Interviewer: The target is a PilZ domain-containing protein from Electrothrix: MVDDSRFRKQDRVKLRGYIADITDGIYEYDAIVEDVSFEGLCLTDMSNKFAVEKKIYTAVIVGGPDADSYKLQVQPRWVRRHGDFIEVGFTVIRSPTKWKRFIRELIPKKGTVGMEGEWEHCSNLSVW

The starting antibody Fv, with heavy (HC) and light (LC) chains each numbered sequentially, is: VH: EVQLLESGGGLVQPGGSLRLTCATSGFSSDRDVYSWVRQAPGKGLEWVSSYLIRDSTAYYADSVKGRFTISRDNSKSTLSLHMNSLRAEDSALYFCAKGYLLVNGRAVIKSWGQGTLVTVSS VL: DIQMTQSPSTLSASVGDRVTITCRASQSISKALAWYQQKPGKAPKLLIYTATTLRSGVPSRFSGSGSGTEFTLTISSLQPDDFATYYCQHESVSPSTFGQGTKVEIK

Computed backbone of the complex, before any changes:
Amino acid sequence: MVDDSRFRKQDRVKLRGYIADITDGIYEYDAIVEDVSFEGLCLTDMSNKFAVEKKIYTAVIVGGPDADSYKLQVQPRWVRRHGDFIEVGFTVIRSPTKWKRFIRELIPKKGTVGMEGEWEHCSNLSVW
Amino acid sequence: EVQLLESGGGLVQPGGSLRLTCATSGFSSDRDVYSWVRQAPGKGLEWVSSYLIRDSTAYYADSVKGRFTISRDNSKSTLSLHMNSLRAEDSALYFCAKGYLLVNGRAVIKSWGQGTLVTVSS
Amino acid sequence: DIQMTQSPSTLSASVGDRVTITCRASQSISKALAWYQQKPGKAPKLLIYTATTLRSGVPSRFSGSGSGTEFTLTISSLQPDDFATYYCQHESVSPSTFGQGTKVEIK
Repeated sequence: MVDDSRFRKQDRVKLRGYIADITDGIYEYDAIVEDVSFEGLCLTDMSNKFAVEKKIYTAVIVGGPDADSYKLQVQPRWVRRHGDFIEVGFTVIRSPTKWKRFIRELIPKKGTVGMEGEWEHCSNLSVW
Repeated sequence: EVQLLESGGGLVQPGGSLRLTCATSGFSSDRDVYSWVRQAPGKGLEWVSSYLIRDSTAYYADSVKGRFTISRDNSKSTLSLHMNSLRAEDSALYFCAKGYLLVNGRAVIKSWGQGTLVTVSS
Repeated sequence: DIQMTQSPSTLSASVGDRVTITCRASQSISKALAWYQQKPGKAPKLLIYTATTLRSGVPSRFSGSGSGTEFTLTISSLQPDDFATYYCQHESVSPSTFGQGTKVEIK
């Protein structure tokens, strides 16, 4: 059993008005951003045809008042199924400096780990 | 990929009515926007109507306002366009589309169906 | 209501050409503009949104630029798959106005 205190204390921020598209170079998938952290990204409203594979995908995140965009390299870590759609948790493998700055400005300063946002566990998720 | 499947097109007389249906996914986020977009033969794309899931608000192009009604039945995962008082200029291929809200009043269409043909002719 | 005007209406080009399509809005729309590609008998496909953001999976030869009232779609080196009609659209829930389209044809 893994102690989930690190997930409960991780600085995660729910985002509204952010959307994503994601590709493996062959297939494209649409998604909505649910939440973010420094190292993590949760996407929802994804097609249940998305094969959750341990490979690197390109994700483009867009949103906010100025419609800023961010190009990320991400790797799936868990999936939660909701019938017609899935939620997928990703680790952010590579990100531009402007993404890292964006995340730092979203997450409350020092001592706020676990005050906002949380990491959801799916019953089908391998815990690590 | 969201799968969108339109149906209900056909031949109808001027002044007649028709109901288009679009099968959508069983789940809709409060950030989802559904739209009808039409394309007359050999012509460009024309936005017809949009439906915002968040507050069940419907929007219409001026050319169809008062004649067309967009609605969604969440229990059957269907989007409908009820078209009344049809005119020859309403003849077009009608696409169902799904998009997402970026900020208030702004949306991006990401997924399109293949369309259903409406012909208004005597 | 905001009107979207594309130019040119038709463009003849050869494989390898740099292609530029312009879309003008009657009022400032900031970066609220999308570009679509449509091939005969097919549904439109989103290429670029928010004026400059390439959708994942769209080839890097496509690029978008502009803000305010004037926007450009550029194909840096035209490929056979790029012969199609292109539409701009104001990214609005109401009205979601499209340009009249630009057909890119083989020379």

Designer: All structures and binding effects here are computed, not measured.

Interviewer: The first step is Y to W at HC position 100. What happens?

Designer: HC Y100, in CDR-H3, rests against target I19 and I32 and hydrogen-bonds to target D45. Tryptophan is disfavored by the calculation, so tyrosine stays. No reliable pose emerges, though the larger ring may be hard to accommodate.

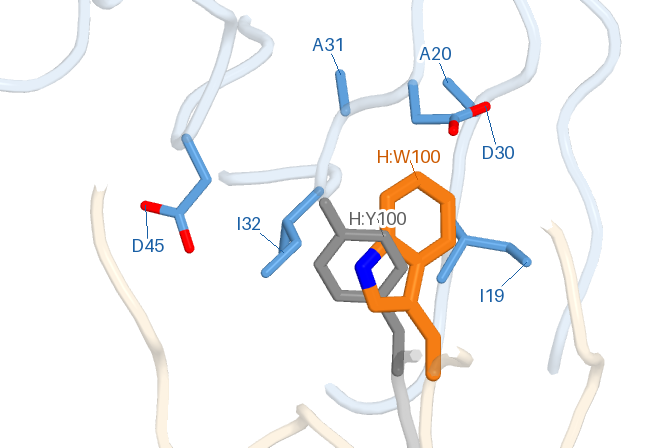
Y (gray) to W (orange) at HC position 100, with target I19, I32 and D45 in blue. Dashes in these pictures mark polar contacts in a single prediction; the text counts only contacts that most of the models share.

Interviewer: And Y to G at LC position 49?

Designer: This framework tyrosine lies against target I19 and V62 and hydrogen-bonds to target D21. The variant is predicted to bind much more weakly. Its placement is uncertain, but glycine presumably gives up both the hydrophobic cover and the polar contact.

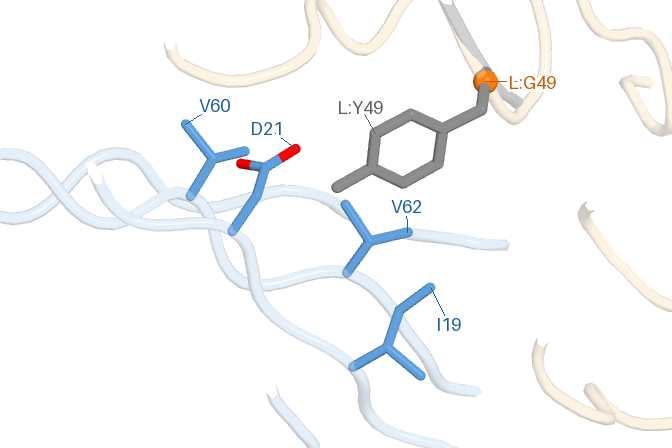
Y to G at LC position 49, overlaid on the earlier pose, with target I19, D21 and V62.

Interviewer: What about Y to F at LC position 49?

Designer: That keeps the ring and removes the hydroxyl that reaches target D21. The predicted effect is negative, though milder than with glycine. There is no dependable pose, but the comparison suggests that ring and hydroxyl both contribute.

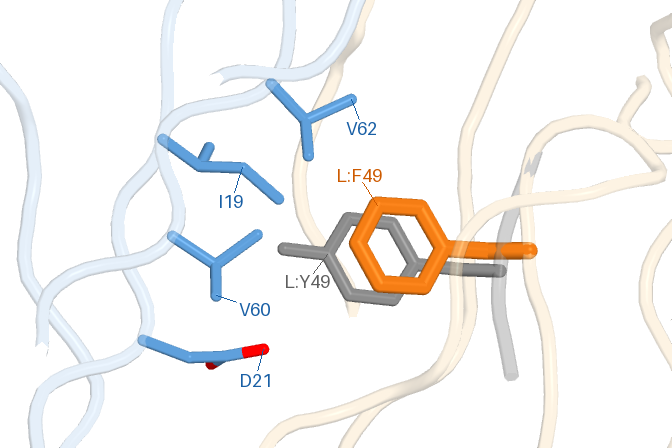
Y to F at LC position 49, with target I19, D21 and V62.

Interviewer: How does K to E at HC position 98 fare?

Designer: HC K98, in CDR-H3, forms a salt bridge with target D45. Glutamate is strongly disfavored by the calculation. The new geometry is unclear, but two acids facing each other would probably repel.

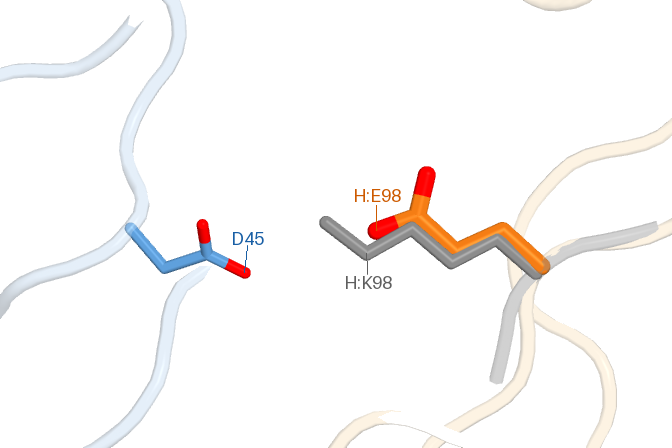
K to E at HC position 98, overlaid on the earlier pose, with target D45.

Interviewer: Next is L to P at HC position 101.

Designer: This CDR-H3 leucine only grazes target G17 and I19. The variant is predicted to bind more tightly and becomes the template, the design that further substitutions build on. Proline just brushes target G17, but contacts shift elsewhere. HC S29 replaces HC Y100 in hydrogen-bonding to target D45, HC R31 loses a backbone bond to target V33, and HC R54 replaces HC R31 near the like-charged target R16. Proline may act by reshaping or stiffening the loop.

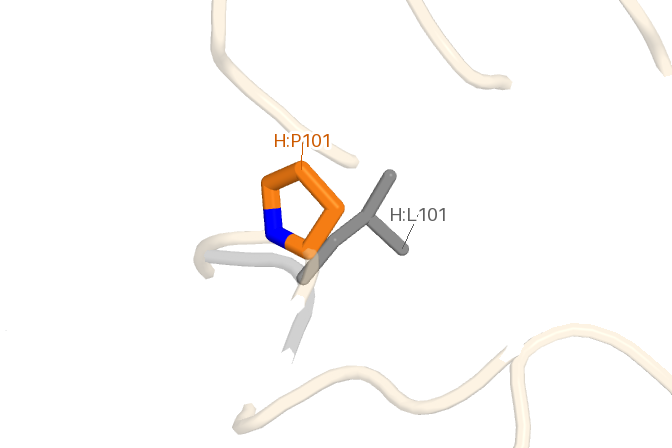
L to P at HC position 101.

Interviewer: What does F to M at HC position 27 do?

Designer: HC F27, in CDR-H1, leans on target D45, D84 and F85. The predicted effect is positive, and methionine joins the template. It touches those residues only lightly, while target D45 regains a salt bridge with HC K98 and a hydrogen bond with HC Y100. A flexible side chain may let these neighbors settle.

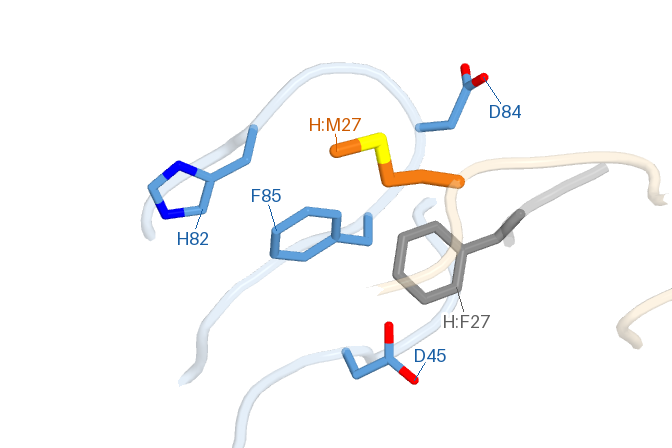
F to M at HC position 27, with target D45, D84 and F85.

Interviewer: And Y to Q at HC position 100?

Designer: The tyrosine now contacts target I19, I32 and D45, hydrogen-bonding to the last. Predicted binding is about unchanged, so the template stands. Glutamine keeps both isoleucine contacts and bonds to the backbone of target A31, perhaps offsetting the lost links from HC Y100 and K98 to target D45.

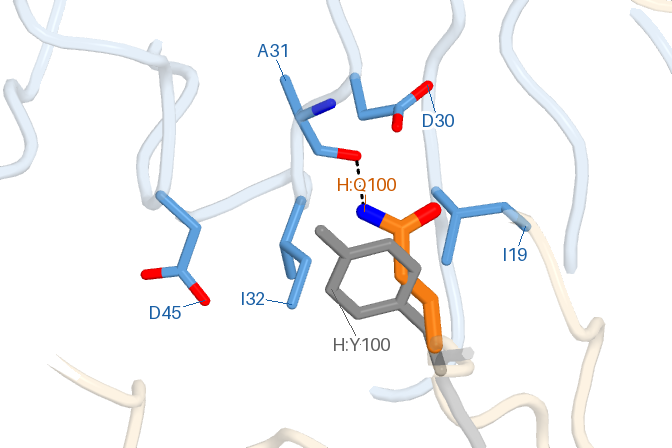
Y to Q at HC position 100, with target I19, A31, I32 and D45.

Interviewer: What about T to S at LC position 53?

Designer: This CDR-L2 threonine sits against target V62. With serine, the antibody is predicted to bind far more weakly. Serine hardly reaches that valine, and HC K98 and Y100 lose their bonds to target D45. Threonine's methyl group probably helps seat the antibody.

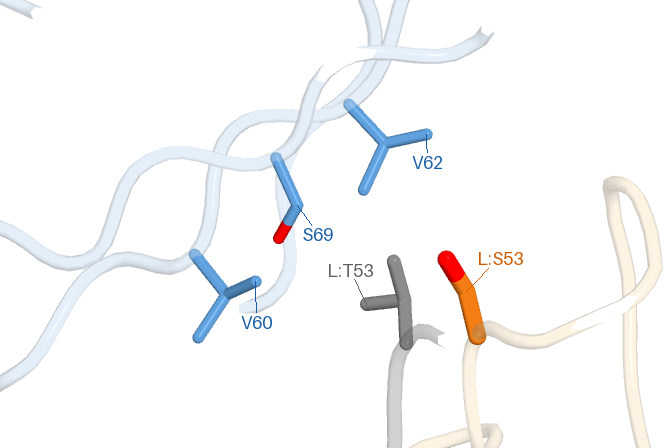
T to S at LC position 53, with target V60, V62 and S69.

Interviewer: How about Y to N at HC position 100?

Designer: The tyrosine spans target I19, I32 and D45. The calculation strongly disfavors asparagine, which retains only target I19. The HC K98 salt bridge also goes, and gains such as HC R106 bonding to the backbone of target P65 do not compensate. Asparagine is probably too short to bridge the isoleucines as glutamine does.

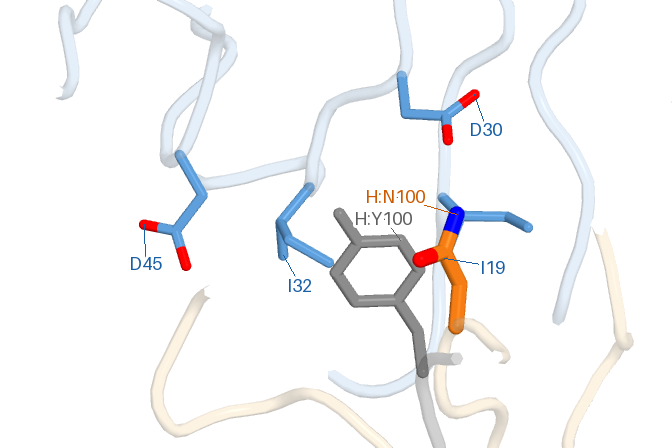
Y to N at HC position 100, with target I19, I32 and D45.

Interviewer: What follows from T to L at LC position 50?

Designer: LC T50, in CDR-L2, touches target V62 and A67. The predicted effect is strongly negative. Leucine keeps both contacts, but LC S56 loses its hydrogen bond to target D21, and HC K98 and Y100 lose their bonds to target D45. The extra bulk may displace the antibody.

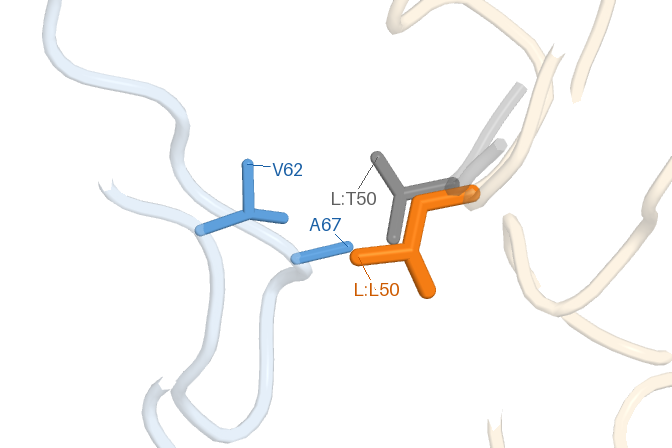
T to L at LC position 50, with target V62 and A67.

Interviewer: And G to N at HC position 26?

Designer: This CDR-H1 glycine skims target D84. The calculation is essentially indifferent, so glycine stays. Asparagine makes equally little contact, suggesting a peripheral position, although HC K110 loses its bond to the backbone of target A20.

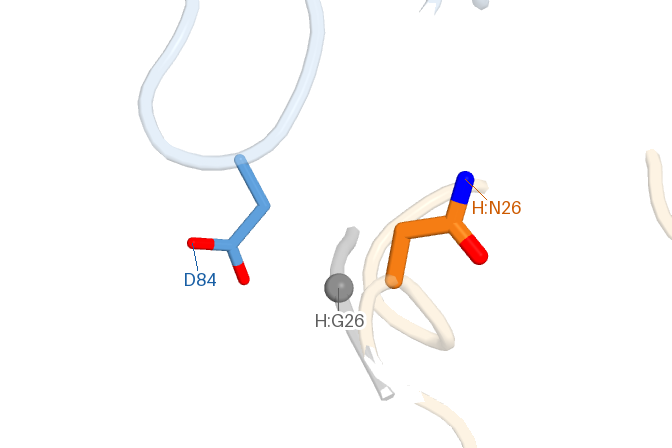
G to N at HC position 26, with target D84.

Interviewer: The next step is R to K at LC position 55.

Designer: LC R55, in CDR-L2, forms a salt bridge with target D30. The lysine variant is predicted to bind more weakly and is set aside. Lysine pairs with both target D21 and D30, so the contacts do not explain the loss.

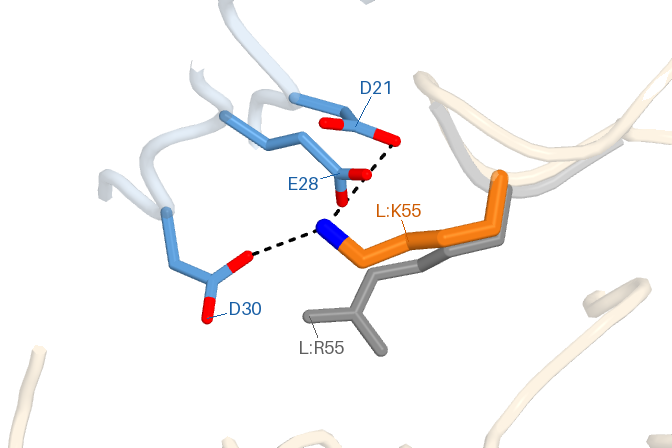
R to K at LC position 55, with target D21, E28 and D30.

Interviewer: What about Y to F at HC position 100?

Designer: The tyrosine ring covers target I19 and I32, and the residue hydrogen-bonds to target D45. Phenylalanine is heavily disfavored by the calculation. It keeps the isoleucines but loses target D45, as does HC K98. Given the glutamine result, this position seems to need both reach and a polar group.

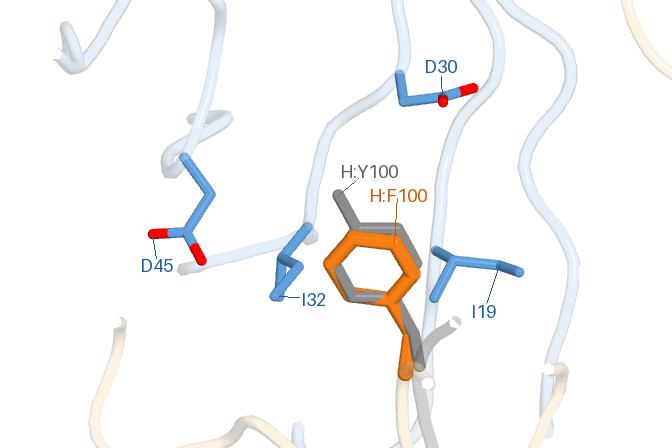
Y to F at HC position 100, with target I19, I32 and D45.

Interviewer: And D to Y at HC position 32?

Designer: This CDR-H1 aspartate sits near target D45, another acid. The variant is predicted to bind much more tightly and becomes the template. Tyrosine lies against target I32 and D45 and takes over the hydrogen bond to the latter from HC Y100, which gains contact with target D30. Relieved repulsion and added packing probably both help.

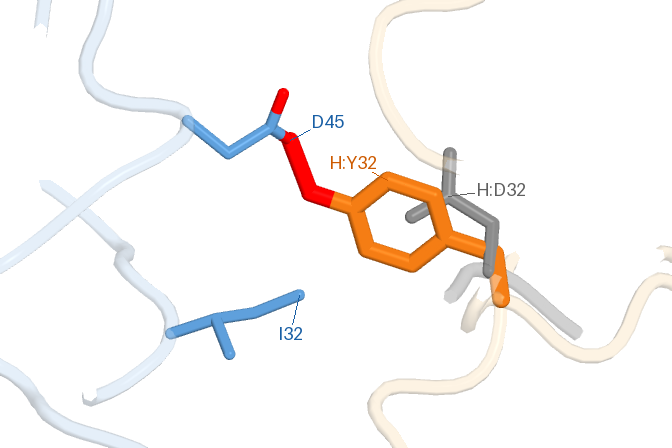
D to Y at HC position 32, with target I32 and D45.

Interviewer: What does S to L at HC position 29 do?

Designer: This CDR-H1 serine now only brushes target I32 and D45. The predicted effect is roughly neutral, and serine is kept. Leucine makes fuller contact with target D45, but a hydrocarbon probably gains little beside a charged group.

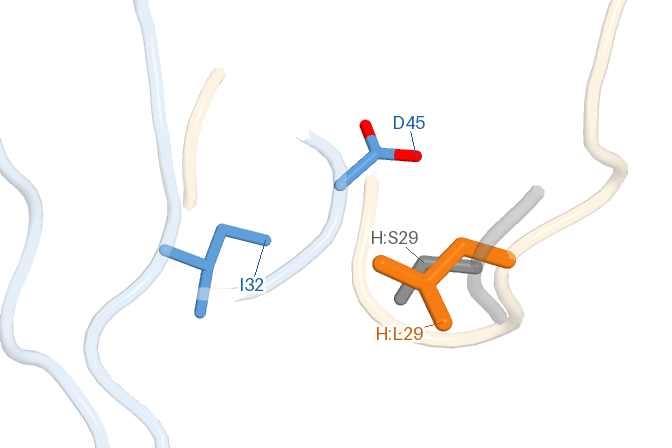
S to L at HC position 29, with target I32 and D45.

Interviewer: And Y to H at HC position 32?

Designer: HC Y32 contacts target I32 and hydrogen-bonds to target D45. The calculation disfavors histidine. It keeps the hydrogen bond but loses the isoleucine, suggesting that tyrosine's hydrophobic contact matters beyond removing the acid.

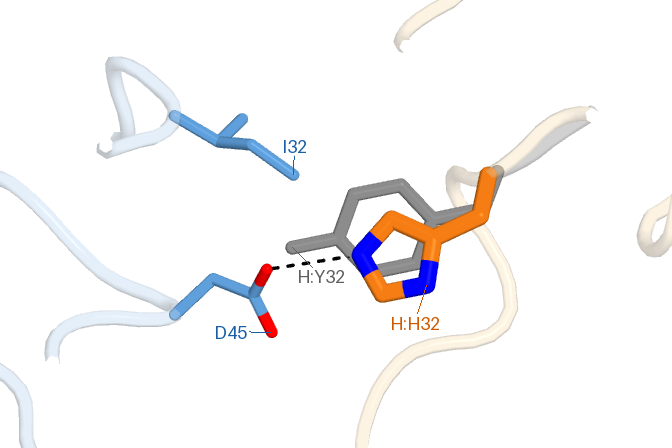
Y to H at HC position 32, with target I32 and D45.

Interviewer: Which design is best overall?

Designer: The one with three HC substitutions: F to M at position 27, D to Y at position 32 and L to P at position 101. It is predicted to bind far more tightly than the start, with a confidently modelled interface: VH: EVQLLESGGGLVQPGGSLRLTCATSGMSSDRYVYSWVRQAPGKGLEWVSSYLIRDSTAYYADSVKGRFTISRDNSKSTLSLHMNSLRAEDSALYFCAKGYPLVNGRAVIKSWGQGTLVTVSS VL: DIQMTQSPSTLSASVGDRVTITCRASQSISKALAWYQQKPGKAPKLLIYTATTLRSGVPSRFSGSGSGTEFTLTISSLQPDDFATYYCQHESVSPSTFGQGTKVEIK

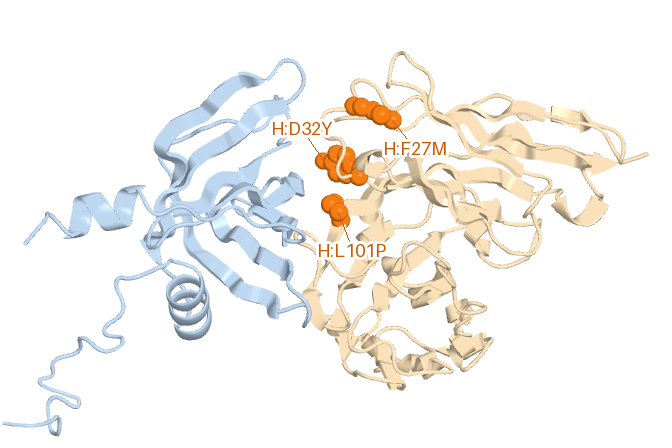
The final complex, with the target pale blue, the binder pale orange and the substituted side chains as orange spheres.

Interviewer: So what does this target want from a binder?

Designer: The predictions favor covering the hydrophobic strand residues I19, I32 and V62 of the target while giving its acids D21, D30 and D45 hydrogen-bond donors or positive partners. That means tyrosine at HC 32 and LC 49, tyrosine or glutamine at HC 100, threonine at LC 50 and 53, and arginine at LC 55. HC M27 and P101 seem to help largely indirectly.

The predictions disfavor acids at HC 32 or 98, near target D45, and the loss of the hydroxyl at HC 100 or LC 49. They also argue for a close match in size, avoiding tryptophan or asparagine at HC 100, glycine at LC 49, leucine at LC 50 and serine at LC 53.